# A nanobody against an MmcQ/YjbR family protein

The target is an MmcQ/YjbR family DNA-binding protein from Opitutaceae, possibly a single domain of it, and the binder is a 126-residue nanobody. Nothing here is measured: the structures are computed, and every binding outcome is inferred from them.

Target sequence: MAATLTLVRRLALALPEVTERLCHGTPTFYVRKKLMLRMWEDGETLVCKLPMELRDTLIDEAPDVFSTTDHYRDYPTVLINLNAVSPSVLATRITAAWREVAPAKLVAQHPTLST

Starting nanobody: QVQLQESGGGLVMTGGSLRLSCAVSGRTSSIFQLAWFRQAPGKEREFVSGMLPLFDYAYSADSVKDRFTISRDKTKNTVYLQMNSLKPEDTAVYYCAALGPSSLTTALPTQKYYYWGQGTQVTVSS

Modelled complex:
Amino acid sequence: MAATLTLVRRLALALPEVTERLCHGTPTFYVRKKLMLRMWEDGETLVCKLPMELRDTLIDEAPDVFSTTDHYRDYPTVLINLNAVSPSVLATRITAAWREVAPAKLVAQHPTLST
Amino acid sequence: QVQLQESGGGLVMTGGSLRLSCAVSGRTSSIFQLAWFRQAPGKEREFVSGMLPLFDYAYSADSVKDRFTISRDKTKNTVYLQMNSLKPEDTAVYYCAALGPSSLTTALPTQKYYYWGQGTQVTVSS
């Protein structure tokens, strides 16, 4: 696989105050108590938080990497195909998910992770 | 904001080794990715190897993953590409590239968001 759960863990757990636990049997990542990432049971799909308005842009630009389903229609998330995503794009999206979900005070303490 | 200058290219025999260098200057503290790309005549520029400094993670394209290794010397602000077991199909202009953190707000860090060096020619002869 081009990207794996091992890579997801390396990228996510390197970010400030990110923890991993199982949620309904799959690896799920939180910054403090707020969910930012969740693995599907297939081990090949990552649910990633993002601003809802960015989702359609990502899917239009790279439909082999980004998708959604009817179930996630009203949630601010995008599905990432780990078999297709590059490590750079994955790292970008995971860091952005952390920034989106983390408390503003925590984000302010890490300016090298802000744009 | 970031300037890149490659060196170390040249002529080498099949099976030989070569080490490319890239001097990185400017606003180097905010680099999200460092990478090497290559372009053969009449072909599109393709990814070779990259690294993500914040995550201490390096990776290479499948075609070169057992032969090419990217590395960095932070004290010299220099990026390297160690190329071993060279083949004629490795003949190309090799480009050093850098991606800044502003890509965190865009969907895809496409090639237009990279800072590019001028390139260095590598020629592998039989």
């Amino acid at each position: 696989m081009a990207a794996t759960l091992t890579l997801v863990r390396r990228l996510a757990l390197a970010l400030p105050e990110v923890t991993e636990r199982l949620c309904h049997g799959t690896p799920t990542f939180y910054v403090r108590k707020k969910l930012m990432l969740r693995m599907w049971e297939d081990g090949e799909t990552l649910v990633c938080k993002l601003p809802m308005e960015l989702r359609d842009t990502l899917i239009d630009e790279a439909p082999d990497v980004f998708s959604t389903t009817d179930h996630y229609r009203d949630y601010p998330t995008v599905l990432i195909n780990l078999n297709a995503v590059s490590p750079s794009v994955l790292a970008t999206r995971i860091t952005a998910a952390w920034r989106e979900v983390a408390p503003a005070k925590l984000v302010a303490q890490h300016p090298t992770l802000s744009t | 904001q970031v300037q890149l200058q490659e060196s170390g290219g040249g002529l080498v025999m099949t099976g030989g080794s070569l080490r490319l260098s890239c001097a990185v200057s400017g606003r180097t503290s905010s680099i999200f990715q460092l990478a090497w790309f290559r372009q053969a005549p009449g072909k599109e520029r393709e990814f070779v190897s990259g690294m993500l400094p914040l995550f201490d993670y390096a990776y290479s394209a499948d075609s070169v993953k057992d032969r090419f290794t990217i590395s960095r010397d932070k004290t010299k602000n220099t990026v390297y590409l160690q190329m071993n077991s060279l083949k004629p199909e490795d003949t190309a202009v090799y480009y050093c590239a850098a991606l800044g953190p502003s890509s965190l707000t865009t969907a895809l860090p496409t090639q237009k968001y990279y800072y590019w060096g001028q390139g260095t020619q590598v020629t592998v002869s039989s």

Numbering is sequential along each chain, with no antibody scheme. Mutations always refer to the binder, and each step is compared with the parent, the best design so far.

The nanobody starts on a mostly helical surface. In CDR1, F32 packs on target A91 and T92, and Q33 hydrogen-bonds to target S88. In CDR2, F55 covers target L11, A14, L15 and A91, D56 makes a backbone hydrogen bond to target R10, and Y57 lies against target L7, R10 and P87, sharing the proline with Y59. In CDR3, L104 rests on target T92, T95 and T115, T105 on target T115, A107 on target T57 and L58, and L108 on target E61, F66 and V89.

## Around target A14 and L58

Step 1, Q33E/L54Y/T105A, is predicted to be beneficial and becomes the parent. Binder L54 only grazed target L113, whereas the tyrosine packs on target A14 and L113 and hydrogen-bonds to the A14 backbone. E33 keeps the bond to target S88. A105 gives up target T115 for light contact with target L54 and R93, and binder L108 leaves target F66 and V89. The tyrosine is the likeliest source of the gain, though it is not isolated.

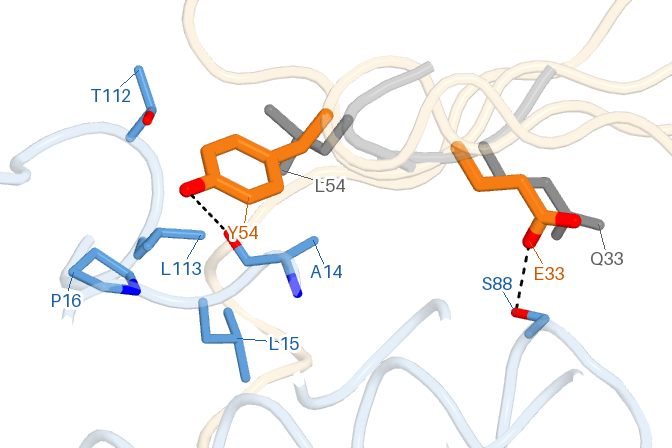
L54Y and Q33E near target A14, L113 and S88, with old side chains gray, new ones orange and target residues blue. In every panel, a dashed line is a polar contact in that particular model; only those that persist from model to model count as bonds in the text.

Step 2, S102D/L108F, is predicted to be neutral, so the parent stays. Position 102 just brushes target T115 either way. F108 keeps target L58 and trades T57 and E61 for A62 and V89, while binder F32 picks up target T95. One set of packing partners seems about as good as the other.

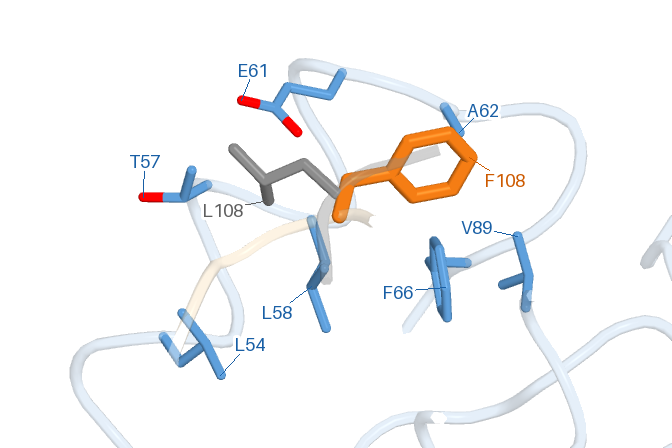
L108F among target T57, L58, E61, A62 and V89.

Step 3, F32S/E33Y/Y54V/S103H, ranks far worse. S32 loses the ring's packing on target A91 and T92, and Y33 leans on target S88 without the hydrogen bond. V54 loses target A14 and hardly reaches L113, and H103 finds no stable partner. Shrinking two contacting aromatics plausibly costs much more than the new packing of binder L52 and L108 on target P87 and V89 returns.

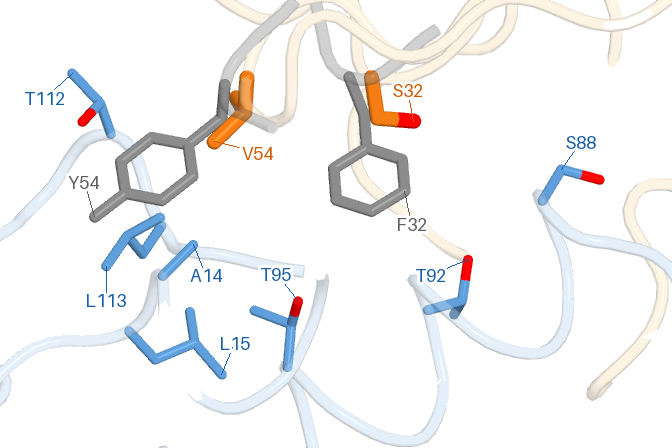
Y54V and F32S beside target A14, L113, T92 and T95.

Step 4, L52N/D56I/L104V/Y114L, gives a much poorer predicted binder that cannot be placed reliably on the target. In the parent, L52 packs on target A91, D56 has its backbone bond to target R10, L104 packs on target T92, and Y114 has no lasting contact. Polar asparagine may suit the alanine's methyl group poorly, but without a dependable complex the cause stays open.

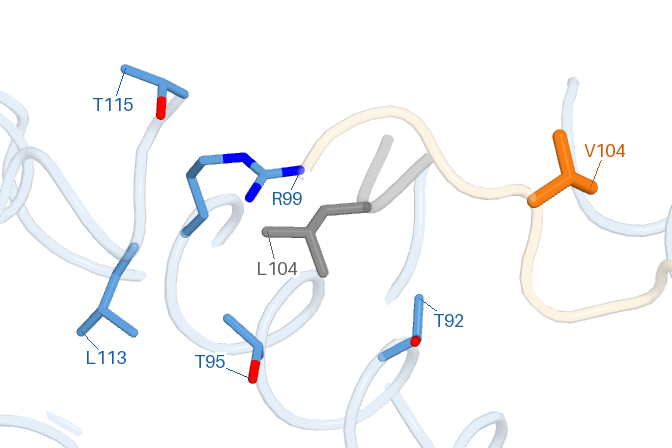
L104V, laid onto the parent's pose, near target T92, T95 and T115.

Step 5, Y54W/L108D, leaves the ranking about level, and the parent is kept. Tryptophan preserves the tyrosine's packing and its bond to the target A14 backbone, and extends to target P16 and H110. Binder S29 gains a backbone bond to target T112, and F32 reaches target T95. D108 drops away from target T57, L58 and E61. Either gains and losses cancel, or position 108 contributes little.

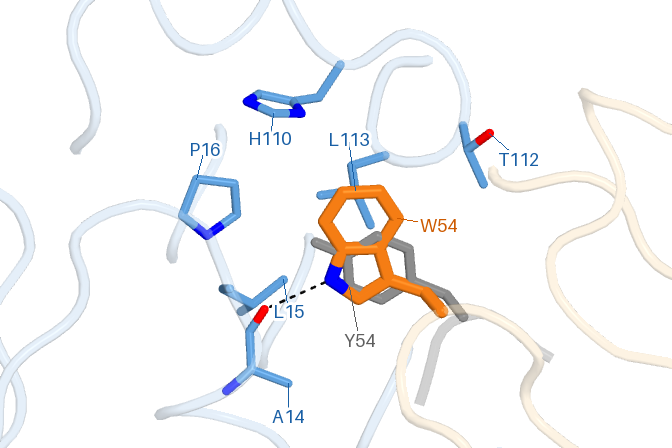
Y54W against target A14, P16, H110 and L113.

With step 6, Y54M/Y57R, the modelled interaction gets far weaker and no trustworthy pose emerges. Methionine cannot donate the hydrogen bond that Y54 makes to the target A14 backbone. Arginine replaces a ring lying on target L7, R10 and P87, and would bring positive charge next to R10. Either could be responsible.

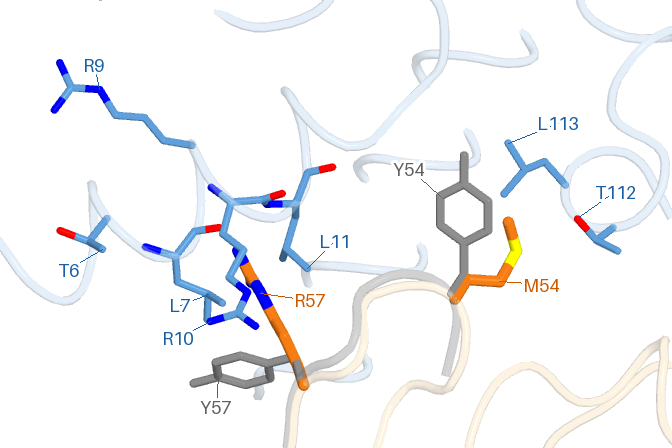
Y54M and Y57R, laid onto the parent's pose, with target L7, R10, L11 and L113.

## Around target P87 and S88

Step 7, E33R/L52K/Y59R/P101Y, is predicted to be strongly deleterious. The nanobody adopts a different pose, in which R33 and K52 form salt bridges with target E44, and K52 also hydrogen-bonds to the E44 backbone and to target N81 and N83. R59 has no steady partner, and Y101 skims target E41. The parent's contacts from these positions to target S88, A91, P87 and T115 are gone. The added positive charge seems to favor an acidic patch, which makes a poor substitute.

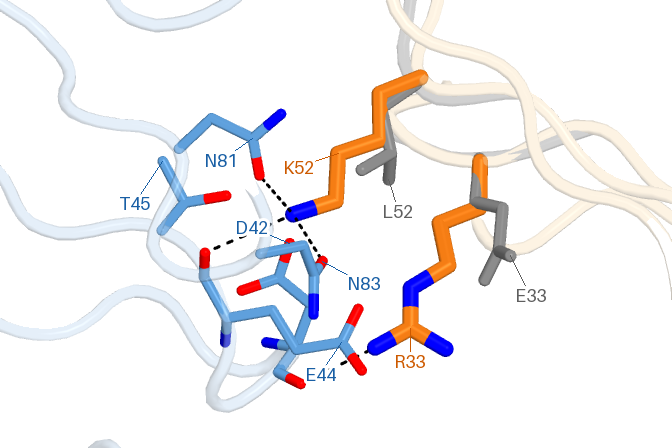
L52K and E33R near target E44, N81 and N83, with the parent laid onto the new pose.

Step 8, S103T/K112R, is predicted to bind better, and both mutations carry forward. Position 103 touches target T92 only lightly, before and after. Binder R112 keeps the lysine's hydrogen bond to target S88 and adds packing on target V89. Arginine's broad, flat end can bond and pack at once, which probably explains the gain, although T103 may help.

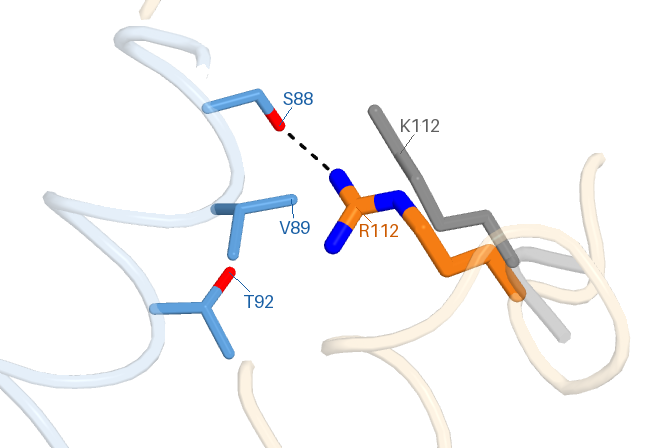
K112R beside target S88, V89 and T92.

Step 9, Y57M/Y59P/L108I, ranks far below this parent. The pose shifts, and M57 lies on target L7, R10 and L11 but no longer on P87, which P59 scarcely reaches either. I108 keeps only target E61. Aromatic rings stack well against proline, so removing both tyrosines from target P87 is a likely cost, and a new proline may also distort the binder's backbone.

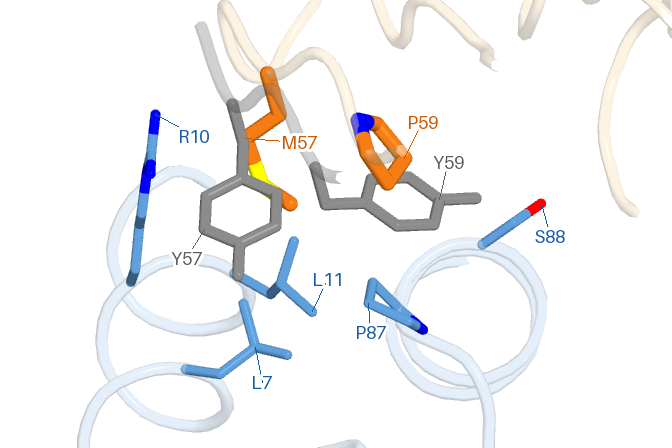
Y57M and Y59P near target L7, R10, L11 and P87.

Step 10, L104D/R112T, is a poorer predicted binder. L104 was only grazing target R93, and aspartate makes no stable contact despite that nearby positive charge. Threonine at binder position 112 loses both the bond to target S88 and the packing on V89, and binder A107 leaves target R93. The result fits a need for a long side chain at 112.

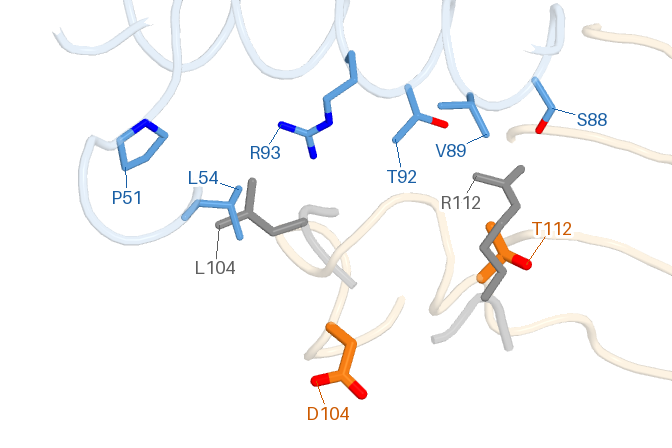
R112T and L104D with target S88, V89, T92 and R93.

## CDR2 and the neighboring CDR3 loop

In step 11, Y54F/Y57L/L104R/L108W, the modelled interaction gets weaker. F54 still packs on target A14 and L113 but has no hydroxyl for the backbone bond. L57 keeps target L7 and exchanges P87 for R10. R104 just reaches target T57, and W108 holds no contact. The pose shifts, and binder L52 replaces F55 on target A91. The missing hydrogen bond is one plausible cost among several.

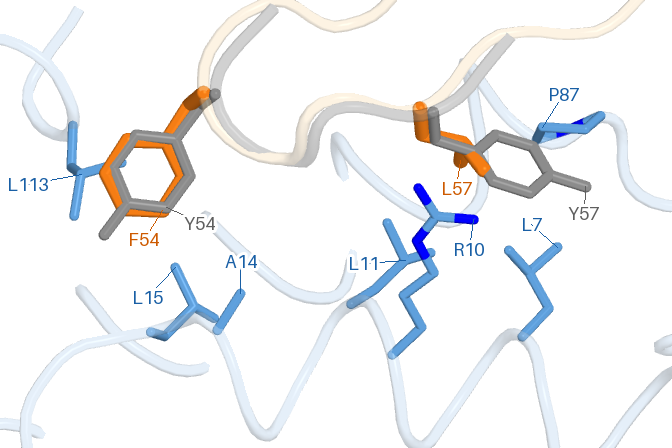
Y54F and Y57L near target A14, L113, L7, R10 and P87.

Step 12, Y54D/S102G/L108F/Q111A, is predicted to bind much worse. D54 loses target A14 and only brushes L113, and F108 retains just target E61. G102 and A111 make little or no contact, like the residues they replace, and binder F55 again leaves target A91. L108F was tolerated in step 2, on an earlier parent, so suspicion falls on aspartate, which is short and cannot donate a hydrogen bond to a backbone carbonyl.

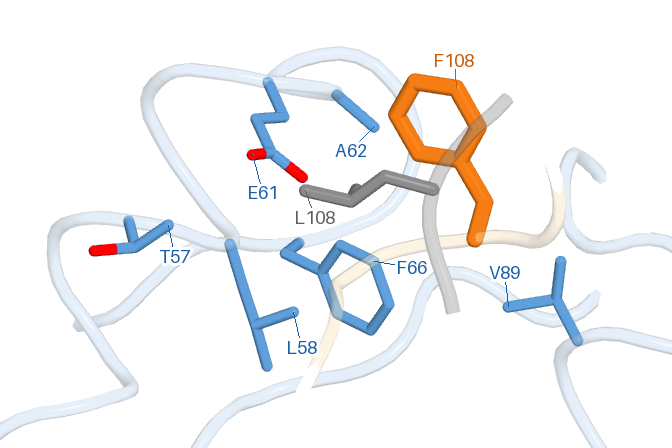
L108F with target T57, L58, E61 and V89.

Step 13, Y57N/P101V, also ranks far worse. N57 gives up target L7 and P87 for a faint contact with R10, while V101 packs more closely on target T115 than proline did. The pose shifts, and binder A107 and L108 lose target R93 and L58. A small polar residue seems unable to replace the ring's nonpolar surface at 57.

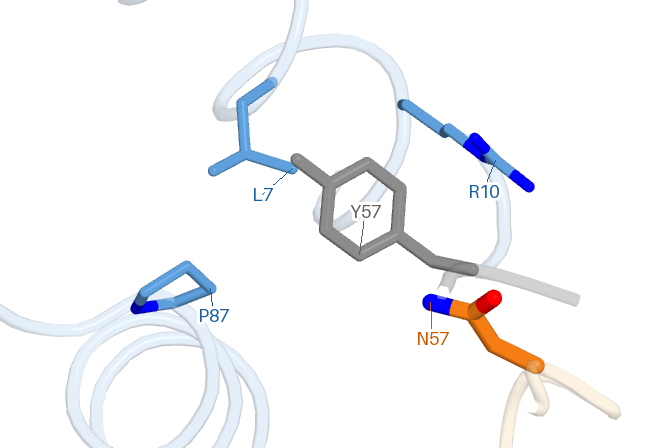
Y57N beside target L7, R10 and P87.

## The target's C-terminal tail and nearby helices

Step 14, G100R/P101L/Y113F/Y114N, is a better predicted binder and becomes the parent. Where proline grazed target T115, L101 packs on target L113, a natural match of two leucines. R100 and N114 have no steady contacts, and binder F113 takes over Y114's light touch on target S88. The pose shifts: binder F32, E33 and L52 gain packing on target T95, S88 and A91 respectively, while F55, A107 and L108 lose A91, R93 and L58. The gain could come from L101, from a reshaped CDR3, or from both.

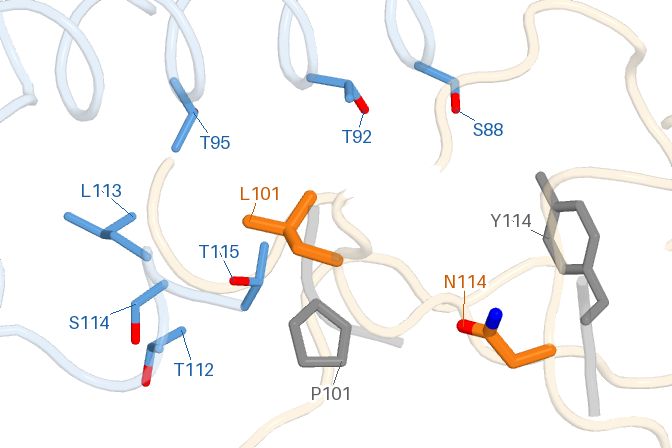
P101L and Y114N near target L113, T115 and S88.

Step 15, F32I/L99I, is predicted to be strongly deleterious, conservative as it looks. F32 spanned target A91, T92 and T95, but isoleucine reaches only A91. Position 99, already marginal, loses its touch on target T92. CDR2 contacts rearrange too, with Y57 leaving target R10. Together with step 3, this suggests that position 32 needs a ring's breadth, although L99I could also disturb the base of CDR3.

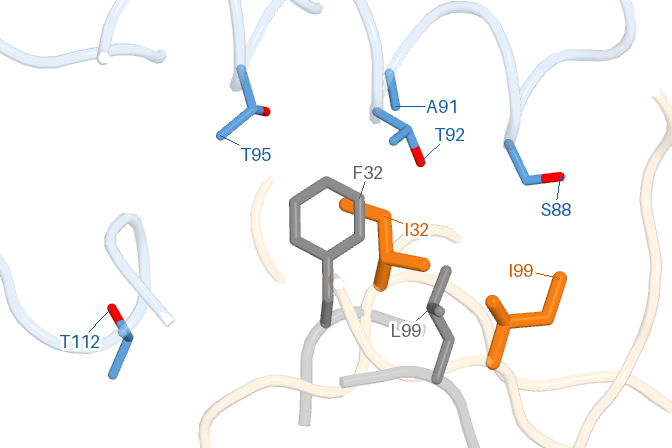
F32I and L99I against target S88, A91, T92 and T95.

Step 16, F32W/F55A/L101F/A105Q, ranks far worse. W32 keeps target A91 and T95 but loses T92. A55 makes a backbone bond to target R10 but vacates L11, A14 and L15, and binder Y54 swings toward target L11, abandoning its bond to A14 and its packing on L113. Q105 loosens the contact with target L54. F101 spreads over target T95, R99, L113 and T115, apparently without making up for the hydrophobic surface lost at 55.

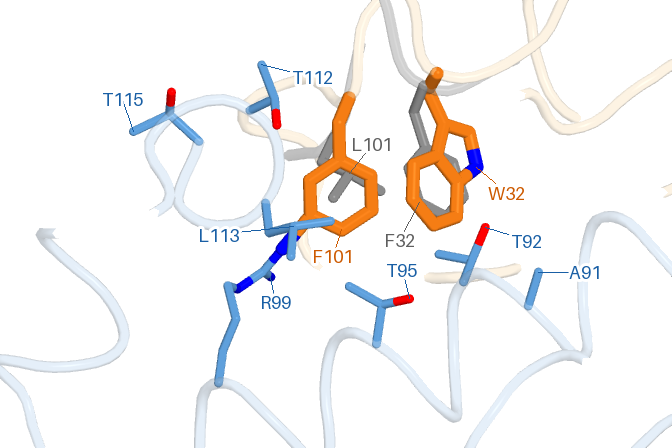
L101F and F32W with target A91, T92, T95, R99, L113 and T115.

With step 17, Y57I/Y59L/L101Q, the modelled interaction gets much weaker. I57 keeps only target R10, losing L7 and P87, though L59 still packs on P87. Q101 moves from target L113 to T115, and binder R112 loses its hydrogen bond to target S88. Hydrophobicity alone does not seem enough at 57, but the loss of L101 may matter as well.

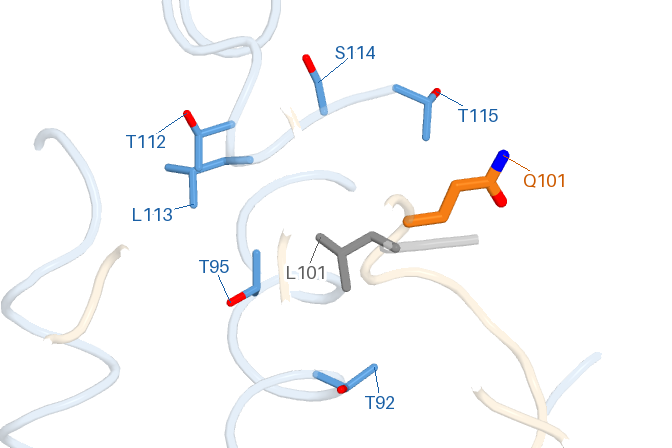
L101Q near target L113, S114 and T115.

Step 18, F55I/Y59S/S102T/A105N, is a far poorer predicted binder, with no dependable placement on the target. In the parent, F55 covers target L11, A14 and L15, Y59 rests on target P87, A105 packs on target L54, and S102 is peripheral. Removing two contacting rings is a reasonable explanation, though no modelled contacts can confirm it.

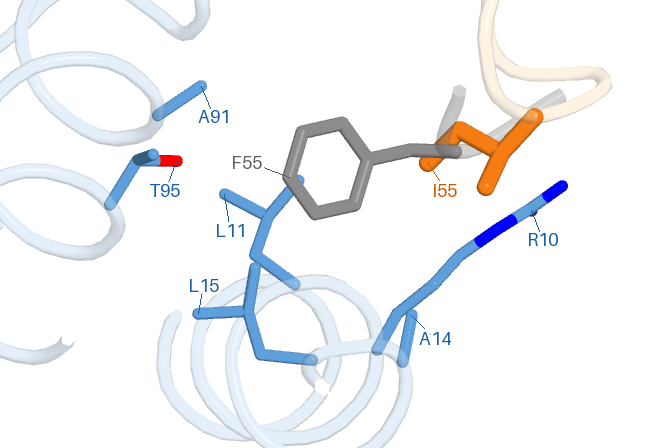
F55I, laid onto the parent's pose, among target L11, A14, L15 and A91.

## What the target asks of a binder

The best design is the one from step 14, combining Q33E/L54Y/T105A, S103T/K112R and G100R/P101L/Y113F/Y114N. It ranks far better than the start, and its interface is predicted with confidence.

Final nanobody: QVQLQESGGGLVMTGGSLRLSCAVSGRTSSIFELAWFRQAPGKEREFVSGMLPYFDYAYSADSVKDRFTISRDKTKNTVYLQMNSLKPEDTAVYYCAALRLSTLATALPTQRFNYWGQGTQVTVSS

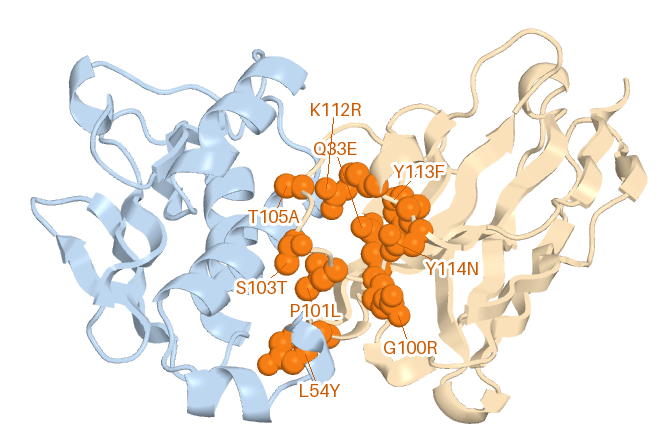
The final complex, with the target pale blue, the binder pale orange and side chains that differ from the start as orange spheres.

The predictions favor aromatic rings spread across the target's helices: F32 on target A91, T92 and T95, F55 on target L11, A14 and L15, Y57 on target L7, R10 and P87, and Y59 on target P87. Every variant replacing one of these ranks worse, though each carries other mutations too. At binder position 54 they favor a ring that can also donate a hydrogen bond to the target A14 backbone, either tyrosine or, apparently, tryptophan.

Around those rings, the favored design has E33 bonded to target S88, and a long R112 bonded to target S88 and T92 while packing on V89. Leucines at 52 and 101 meet target A91 and L113, a small A105 meets target L54, and T106 and the A107 backbone bond to target E61. Binder position 108 appears more tolerant.

The predictions argue against shrinking the aromatics, even to other hydrophobic residues, against shortening position 112, and against loading positions 33, 52 and 59 with positive charge, which accompanies a move to a less favorable site.